User: Which surface of this DUF5085 family protein from Ruminococcus does the antibody Fv cover?

Target: MQITEHQSIHIDNLISYNTNIRYSDILKLTHYISDNIKVLDLTQKDKIIFSEKNHLPDDTVNVNILIPVNEIIPKCEEFDYRPVFHLDNAVIIRHEGNWTEIHNTETVLHEFIENNNFKTVTSSYYIVVRNGNSNSEDCIIDICIGVEAQSHR

Starting Fv: VH: QVQLVQSGAEMKKPGSSVKVSCKASGGSFNIGFMDWVRQAPGQGLEWMGGINLFRGRTKYAEKFQGRLTITADRATNTAYMELSSLRFEDTAIYYCARRSTDLPRAGALAYWGQGTLVTVSS VL: DIVMTQSPLSLPVTPGEPASISCRSNQSYLYDSGYPNLNWYLQRPGQSPQVLIYFIDWRLPGVPDRFSGSGSGTDFTLKISRVEAEDVGVYYCMQTSQYPYTFGPGTKVDIK

Backbone model:
């Protein structure tokens, strides 16, 4: 399993959506949102990014979902506009397989960070490279954590 | 909470036109869609077309292309449909319906007007 | 155009018993996902339609959990686990995956 370092991520023009969802349903939710971007007369121009804000009872999580789109969008009560998503210096691991196993992959990333004495400056971001099927199988998710730049090390 | 209030019933002759209004209150209209759905007596629901309330872009079912015009006035939060060259078979209840702005539900017609009966008779 | 069909068109029920309504499309309208944008509506007598379920199987807030949706591909089902008197009306499926959006013909649920 390969971890990449020193990655820069920059995506412009995003819809920001917050909701509570059962953890097992996050990918299904991102899929529904992606399809409904078309229903809203918009085009998704890059991968969906999500992050977890709070864990709640009954395996529920508060999530923020970022959807890169082709047009500037006015704000409304249900979602907001975000001009940019940017990580300057990220460590990234790719998860391939079943969504239910994502914690195993994330543990590997956190161990790498600890073993190499990186200082994290962001929480985990999840980039949906491939959503997978209806059972959340065959997904590809990049797990990204921003870290401080290390001078001359 | 979004509420949709439509204009009153209309009696029309064949060959004339009808314009039905749909005034929305509550919620945001900065990014949303208003659709028009009709229901002939004893029949099912038929989607006619819709308008992107922010962009003004319209879509029409092919059978109404050339006869149906959907417009919106964001200053008054009111959408309109105008159906021309009326026929007896255009007798129906005409509904406006607003799509949900909650992203996972945006394909659902979440809020409906009370309906406007348009009767076409000689 | 996507043609939606429903079966049965008329469904007499006894209160407290289950009911099941089938909806089928004449062709697949899947994009990349395998999940068509399929919704279910109830129109009670003399009322405007109301949405019950979006995206095959997600209930809107406030919809009783006796209503459930399922399906994939071209075949979809709405189930009512225990029919109540207030469930009388006409049930429509609707696809919003491709223009023009289309409804099924409706299934009238009525008390025996």
């Amino acid at each position: 399993m390969q971890i990449t370092e020193h990655q820069s991520i920059h995506i412009d023009n995003l819809i920001s959506y917050n909701t509570n969802i059962r953890y097992s349903d996050i990918l299904k939710l991102t899929h529904y949102i992606s399809d409904n971007i078309k229903v809203l007369d918009l085009t998704q121009k890059d991968k969906i990014i999500f992050s977890e804000k709070n864990h709640l009872p009954d395996d529920t999580v508060n999530v923020n979902i970022l959807i890169p789109v082709n047009e500037i969008i006015p704000k409304c009560e249900e979602f907001d506009y975000r001009p940019v998503f940017h990580l300057d210096n990220a460590v990234i691991i790719r998860h391939e397989g079943n969504w239910t196993e994502i914690h195993n992959t994330e543990t590997v990333l956190h161990e790498f960070i600890e073993n190499n004495n990186f200082k994290t400056v962001t929480s985990s971001y999840y980039i949906v490279v491939r959503n997978g099927n209806s059972n959340s199988e065959d997904c590809i998710i990049d797990i990204c954590i921003g870290v401080e730049a290390q001078s001359h090390r | 909470q979004v509420q949709l209030v439509q204009s009153g019933a209309e009696m029309k002759k064949p060959g004339s036109s009808v314009k039905v209004s749909c005034k929305a209150s509550g919620g945001s209209f900065n990014i949303g869609f208003m659709d028009w759905v009709r229901q002939a007596p004893g029949q099912g629901l038929e989607w006619m077309g819709g308008i992107n309330l922010f962009r003004g872009r319209t879509k029409y079912a092919e059978k109404f292309q050339g006869r149906l015009t959907i417009t919106a006035d964001r200053a008054t939060n009111t959408a309109y449909m105008e159906l021309s060259s009326l026929r007896f078979e255009d007798t129906a209840i005409y509904y406006c319906a607003r799509r949900s702005t909650d992203l996972p539900r945006a394909g659902a017609l979440a809020y409906w007007g009370q309906g406007t009966l348009v009767t076409v008779s000689s | 155009d996507i043609v939606m069909t429903q079966s049965p068109l008329s469904l007499p029920v006894t209160p407290g018993e289950p009911a099941s309504i089938s909806c089928r499309s004449n062709q697949s309208y899947l994009y990349d996902s395998g999940y068509p944008n399929l919704n279910w509506y109830l129109q009670r007598p003399g009322q405007s339609p109301q949405v019950l379920i979006y995206f095959i199987d997600w209930r809107l807030p406030g919809v009783p959990d006796r209503f459930s949706g399922s399906g994939s591909g071209t075949d979809f089902t709405l189930k009512i686990s225990r029919v109540e008197a207030e469930d009388v009306g006409v049930y429509y499926c609707m696809q919003t995956s491709q223009y023009p959006y289309t409804f099924g013909p409706g299934t009238k649920v009525d008390i025996k």

Model: It covers a helical stretch from about Lys28 to Leu40, the strand residue Tyr17, and loops carrying acidic Asp41, Glu71 and Glu78. H: and L: mark the binder's heavy and light chains, each numbered sequentially, and unprefixed residues are the target's. All structures and outcomes here are model predictions, plausible but untested by experiment.

User: What happens with H:Asp102→Asn, H:Ala106→Leu, L:Tyr31→Leu and L:Tyr35→Ser?

Model: H:Asp102 hydrogen-bonds to Tyr17, H:Ala106 meets Asn36 and Leu40, L:Tyr31 grazes Lys38, and L:Tyr35 lies against His31, Tyr32 and Ser134. Predicted binding is about unchanged, so the starting design remains the incumbent, the best so far. H:Asn102 keeps the bond, L:Leu31 reaches Asp35 and H:Leu106 covers more helix, but L:Ser35 gives up tyrosine's contacts. Gains and losses may cancel.

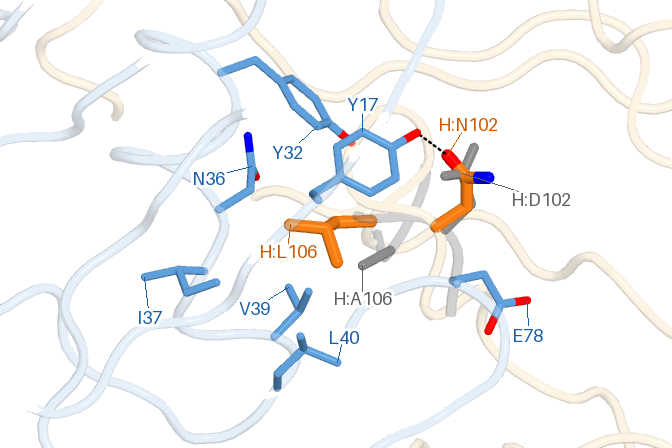
H:Asp102→Asn and H:Ala106→Leu near Tyr17, Asn36 and Leu40, with old side chains gray, new ones orange and target residues blue. The close-ups each come from a single predicted structure, whose polar contacts are dashed; the description keeps to bonds found in a majority of the models.

User: And H:Arg55→Glu with L:Tyr31→Phe?

Model: H:Arg55, in CDR-H2, forms a salt bridge with Glu71, while L:Tyr31 is peripheral. The mutant is level with the incumbent by the score and is set aside. H:Glu55 lands near like-charged Asp41, but the pose shifts, and new contacts from CDR-H3 to Leu40 and from L:Phe31 to Asp35 perhaps compensate.

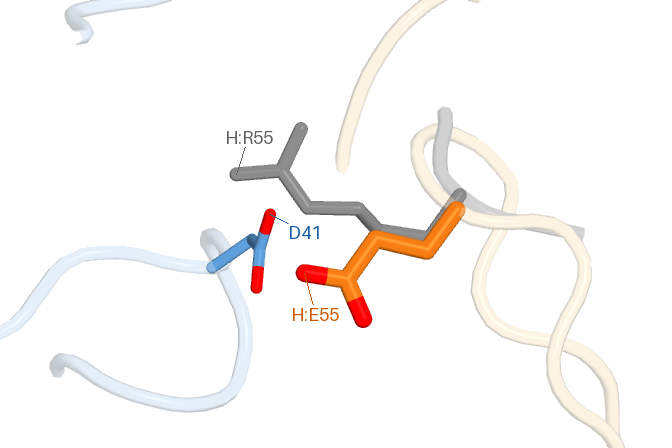
H:Arg55→Glu beside Asp41, with the old binder laid onto the new pose.

User: What about H:Phe54→Ile, L:Tyr31→Asp and L:Ser33→Gly?

Model: H:Phe54 rests on Pro74, L:Tyr31 skims Lys38, and L:Ser33 hydrogen-bonds to His31. These swaps are expected to hurt. Neither H:Ile54 nor L:Asp31 finds a steady partner, and glycine lacks serine's hydroxyl, so the combined losses probably explain it.

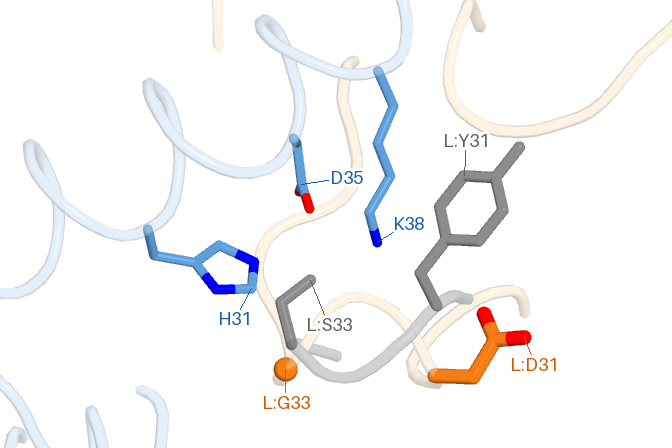
L:Ser33→Gly and L:Tyr31→Asp near His31, Asp35 and Lys38.

User: How do H:Gly107→Tyr and L:Tyr35→Val fare?

Model: H:Gly107 just brushes Asn36 and Val39, and L:Tyr35 spans His31, Tyr32 and Ser134. The pair is predicted to destabilize the complex. H:Tyr107 gains helix contacts, but L:Val35 loses Ser134, and hydrogen bonds from H:Arg99 to Val39 and L:Asn37 to Asn36 vanish. The added ring may crowd its neighbors.

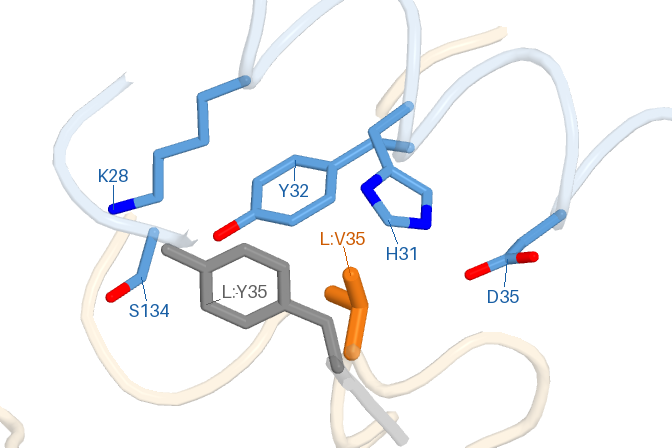
L:Tyr35→Val near His31, Tyr32 and Ser134.

User: Suppose we take H:Phe54→Met and L:Tyr35→Phe?

Model: H:Phe54 touches Pro74, and L:Tyr35 hydrogen-bonds to the Ser134 backbone. The swaps are expected to make little difference, and the incumbent stays. Both replacements preserve the packing, and the lost hydrogen bond seems dispensable.

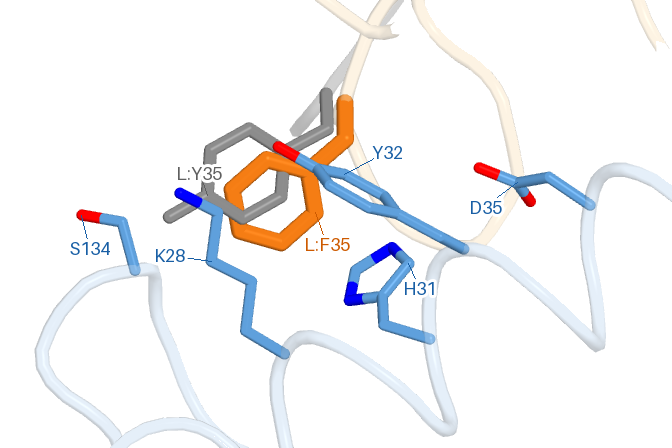
L:Tyr35→Phe near His31, Tyr32 and Ser134.

User: What do H:Pro104→Arg and H:Ala106→Leu do?

Model: In CDR-H3, H:Pro104 sits against Tyr17, Leu29 and Ile33, and H:Ala106 against Asn36 and Leu40. Predicted binding is far stronger, making this the new incumbent. H:Arg104 stretches along the strand to Ile21, hydrogen-bonding to Thr19 and the Asn20 backbone, while H:Leu106 adds Tyr32 and Val39. Longer side chains probably bury more surface. Leucine brought no net gain in its earlier combination, which hints at arginine, but neither swap is isolated.

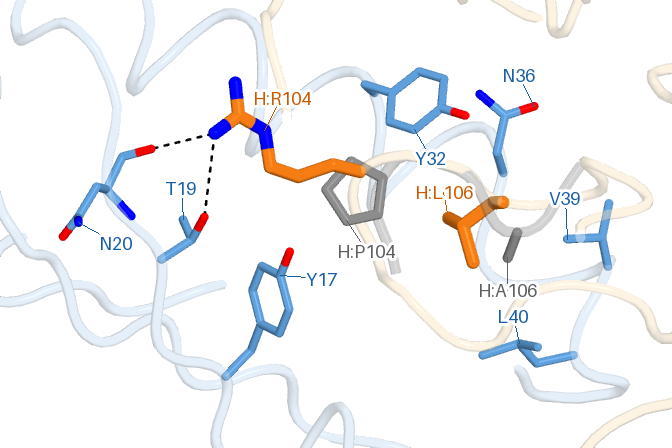
H:Pro104→Arg and H:Ala106→Leu near Tyr17, Thr19, Asn20, Tyr32 and Leu40.

User: From there, what about H:Gly27→Asp, H:Leu106→Tyr, L:Ile56→Arg and L:Tyr101→Met?

Model: H:Gly27 has no steady contact, H:Leu106 nestles against the helix, L:Ile56 touches Tyr32, and L:Tyr101 grazes Val39. This mutant is far inferior by the score. H:Tyr106 stops packing against Tyr32 and Asn36, L:Arg56 leaves Tyr32, and H:Arg104 loses its Thr19 bond. A rigid ring may fit worse than leucine, though any of the four could contribute.

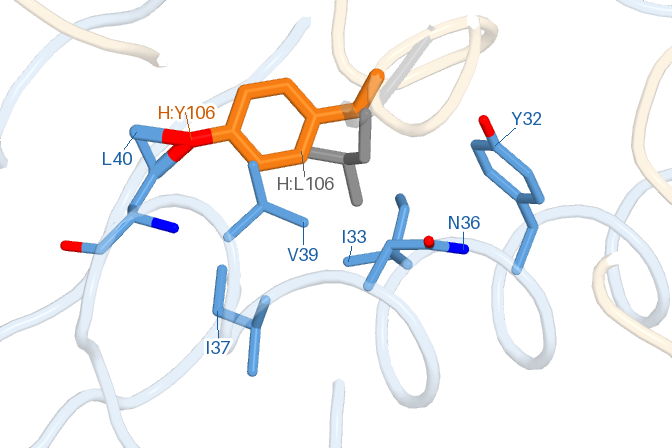
H:Leu106→Tyr near Tyr32, Asn36, Val39 and Leu40.

User: And H:Arg55→Ser, H:Leu103→Pro and L:Thr96→Ile?

Model: H:Arg55 pairs with Glu71, H:Leu103 fills a hydrophobic patch of Tyr17, Ile33 and Phe79, and L:Thr96 skims Val39. Predicted binding holds steady, and nothing is kept. H:Ser55 loses the salt bridge, while H:Pro103 covers the same patch, suggesting that a compact nonpolar side chain suffices there.

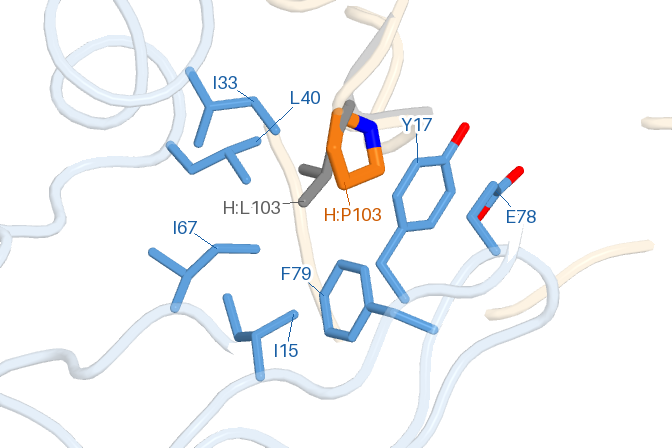
H:Leu103→Pro near Tyr17, Ile33 and Phe79.

User: What comes of H:Phe33→Gln with H:Ser100→Arg?

Model: H:Phe33 lies across Val39, Leu40 and Asp41, and H:Ser100 brushes Leu40. Predicted binding is weaker. H:Gln33 hardly reaches Val39, H:Arg100 finds no partner, and H:Asn52 loses its bond to Asp41. Polar glutamine is probably a poor cover for the helix's hydrophobic end.

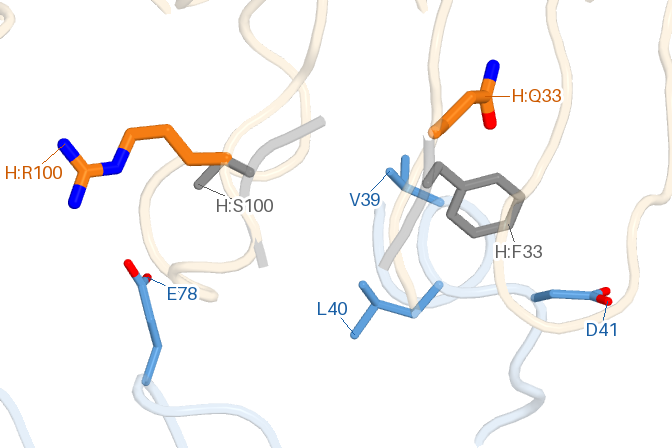
H:Phe33→Gln and H:Ser100→Arg near Val39, Leu40 and Asp41.

User: How about H:Arg55→Ser, H:Asp102→Asn and H:Leu103→Pro?

Model: The old residues hold Glu71, Tyr17 and the hydrophobic patch, respectively. Together the swaps are expected to hurt. H:Ser55 bonds to Asp41 and both CDR-H3 positions keep their partners, but H:Asn52 releases Asp41, and H:Ile31 leaves Cys76 and Phe79. That loosening may be the cause, since each swap also appears in a neutral mutant.

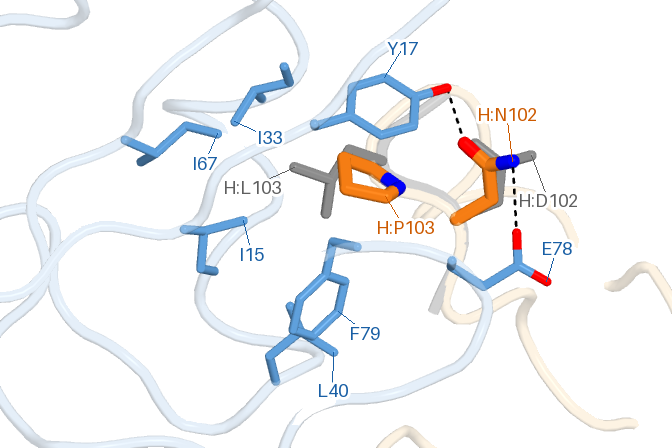
H:Leu103→Pro and H:Asp102→Asn near Tyr17, Ile33, Glu78 and Phe79.

User: What if H:Arg55→Glu comes with H:Arg57→Tyr?

Model: H:Arg55 forms a salt bridge with Glu71, and H:Arg57 with both Asp41 and Glu71. The change is predicted to destabilize the complex. H:Glu55 sits near Asp41, and H:Tyr57 makes only glancing contact. Losing H:Arg55 can be tolerated, but removing both positive charges while adding a negative one likely clashes with this acidic patch.

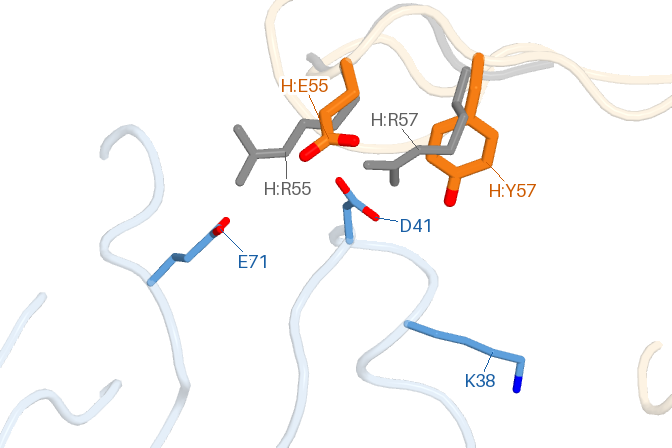
H:Arg55→Glu and H:Arg57→Tyr near Asp41 and Glu71, with the old binder laid onto the new pose.

User: And H:Arg55→Ser with L:Tyr35→Ser?

Model: H:Arg55 binds Glu71, and L:Tyr35 now leans on Lys28. By the score it is a tie, so the incumbent stands. H:Ser55 only grazes Asp41, while L:Ser35 hydrogen-bonds to Asp35. The retained H:Arg57 may supply enough positive charge.

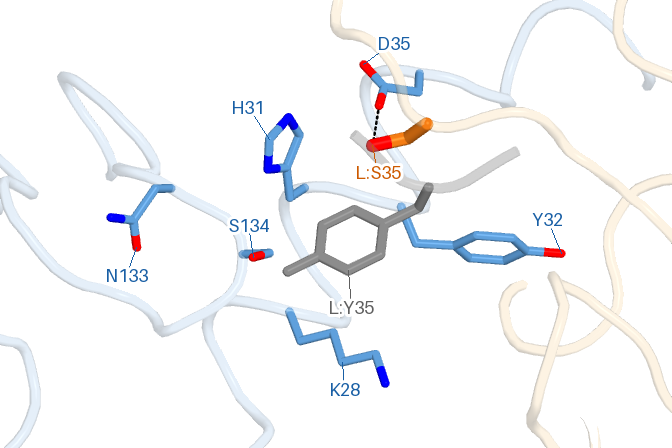
L:Tyr35→Ser near Lys28 and Asp35.

User: What about H:Phe33→Tyr, H:Leu103→Pro and H:Ala108→Val?

Model: H:Phe33 covers Val39 through Asp41, H:Leu103 occupies the hydrophobic patch, and H:Ala108 has no steady contact. The mutant is superior by the score and becomes the incumbent. H:Tyr33 keeps only Val39, H:Pro103 retains the patch, H:Val108 brushes Tyr32, and H:Arg55 gains a salt bridge with Asp41. Proline might stiffen the loop, but it gives no gain in other combinations, and the contacts leave the cause unclear.

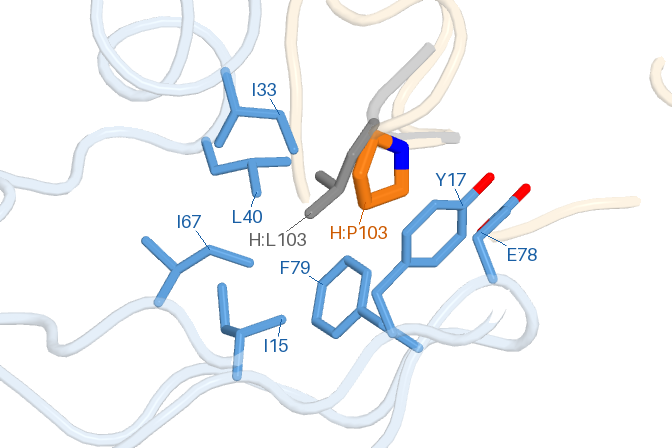
H:Leu103→Pro beside Tyr17, Ile33 and Phe79.

User: And H:Phe54→Lys, H:Asp102→Asn, L:Tyr35→His and L:Thr96→Ile?

Model: Here H:Phe54 and L:Thr96 lack steady contacts, H:Asp102 touches Tyr17 and Glu78, and L:Tyr35 meets Lys28, His31 and Ser134. The set is predicted to stabilize the complex, and all four are kept. H:Lys54 forms a salt bridge with Glu71, H:Asn102 keeps its partners without a negative charge beside Glu78, L:His35 retains only Ser134, and L:Ile96 stays clear. Better charge matching is a plausible reason, though no swap earns individual credit.

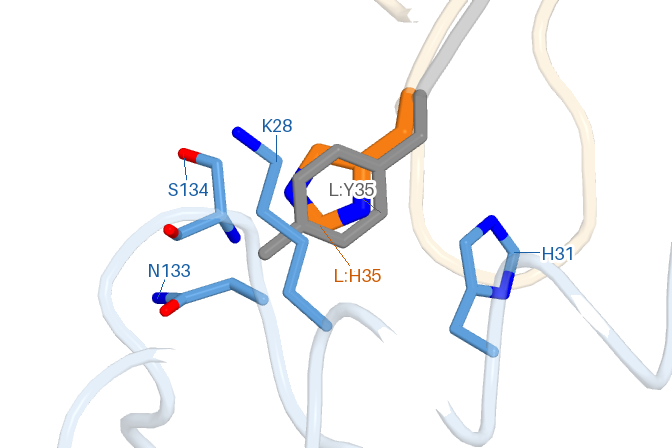
L:Tyr35→His near Lys28, His31 and Ser134.

User: Which design comes out best, and what does this target want?

Model: That last mutant, with predicted binding far stronger than at the start and a confidently modelled interface.

Final Fv: VH: QVQLVQSGAEMKKPGSSVKVSCKASGGSFNIGYMDWVRQAPGQGLEWMGGINLKRGRTKYAEKFQGRLTITADRATNTAYMELSSLRFEDTAIYYCARRSTNPRRLGVLAYWGQGTLVTVSS VL: DIVMTQSPLSLPVTPGEPASISCRSNQSYLYDSGHPNLNWYLQRPGQSPQVLIYFIDWRLPGVPDRFSGSGSGTDFTLKISRVEAEDVGVYYCMQISQYPYTFGPGTKVDIK

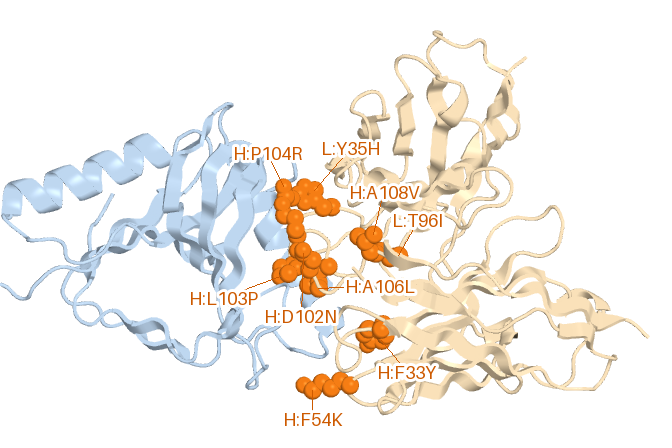
The whole final complex, with the target pale blue, the binder pale orange and side chains differing from the start as orange spheres.

The predictions favor a CDR-H3 that spans strand and helix: a hydrogen-bonding side chain at H:102 for Tyr17, proline or leucine at H:103 for the hydrophobic patch, and long arginine at H:104 together with leucine at H:106. They also favor an aromatic at H:33 over Val39, and positive charge among H:54, H:55 and H:57 facing Asp41 and Glu71.

In the light chain, aromatic L:Tyr54, L:Phe55 and L:Trp58 surround Tyr32, L:Asp57 pairs with Lys28, and L:Ser33 and L:Asn37 hydrogen-bond to His31 and Asn36, though most of these are never varied. L:35 accepts several side chains.

Judging from combined swaps, the predictions argue against stripping CDR-H2 of positive charge, putting tyrosine at H:106 or H:107, replacing the H:33 ring with glutamine, or removing the L:Ser33 hydroxyl.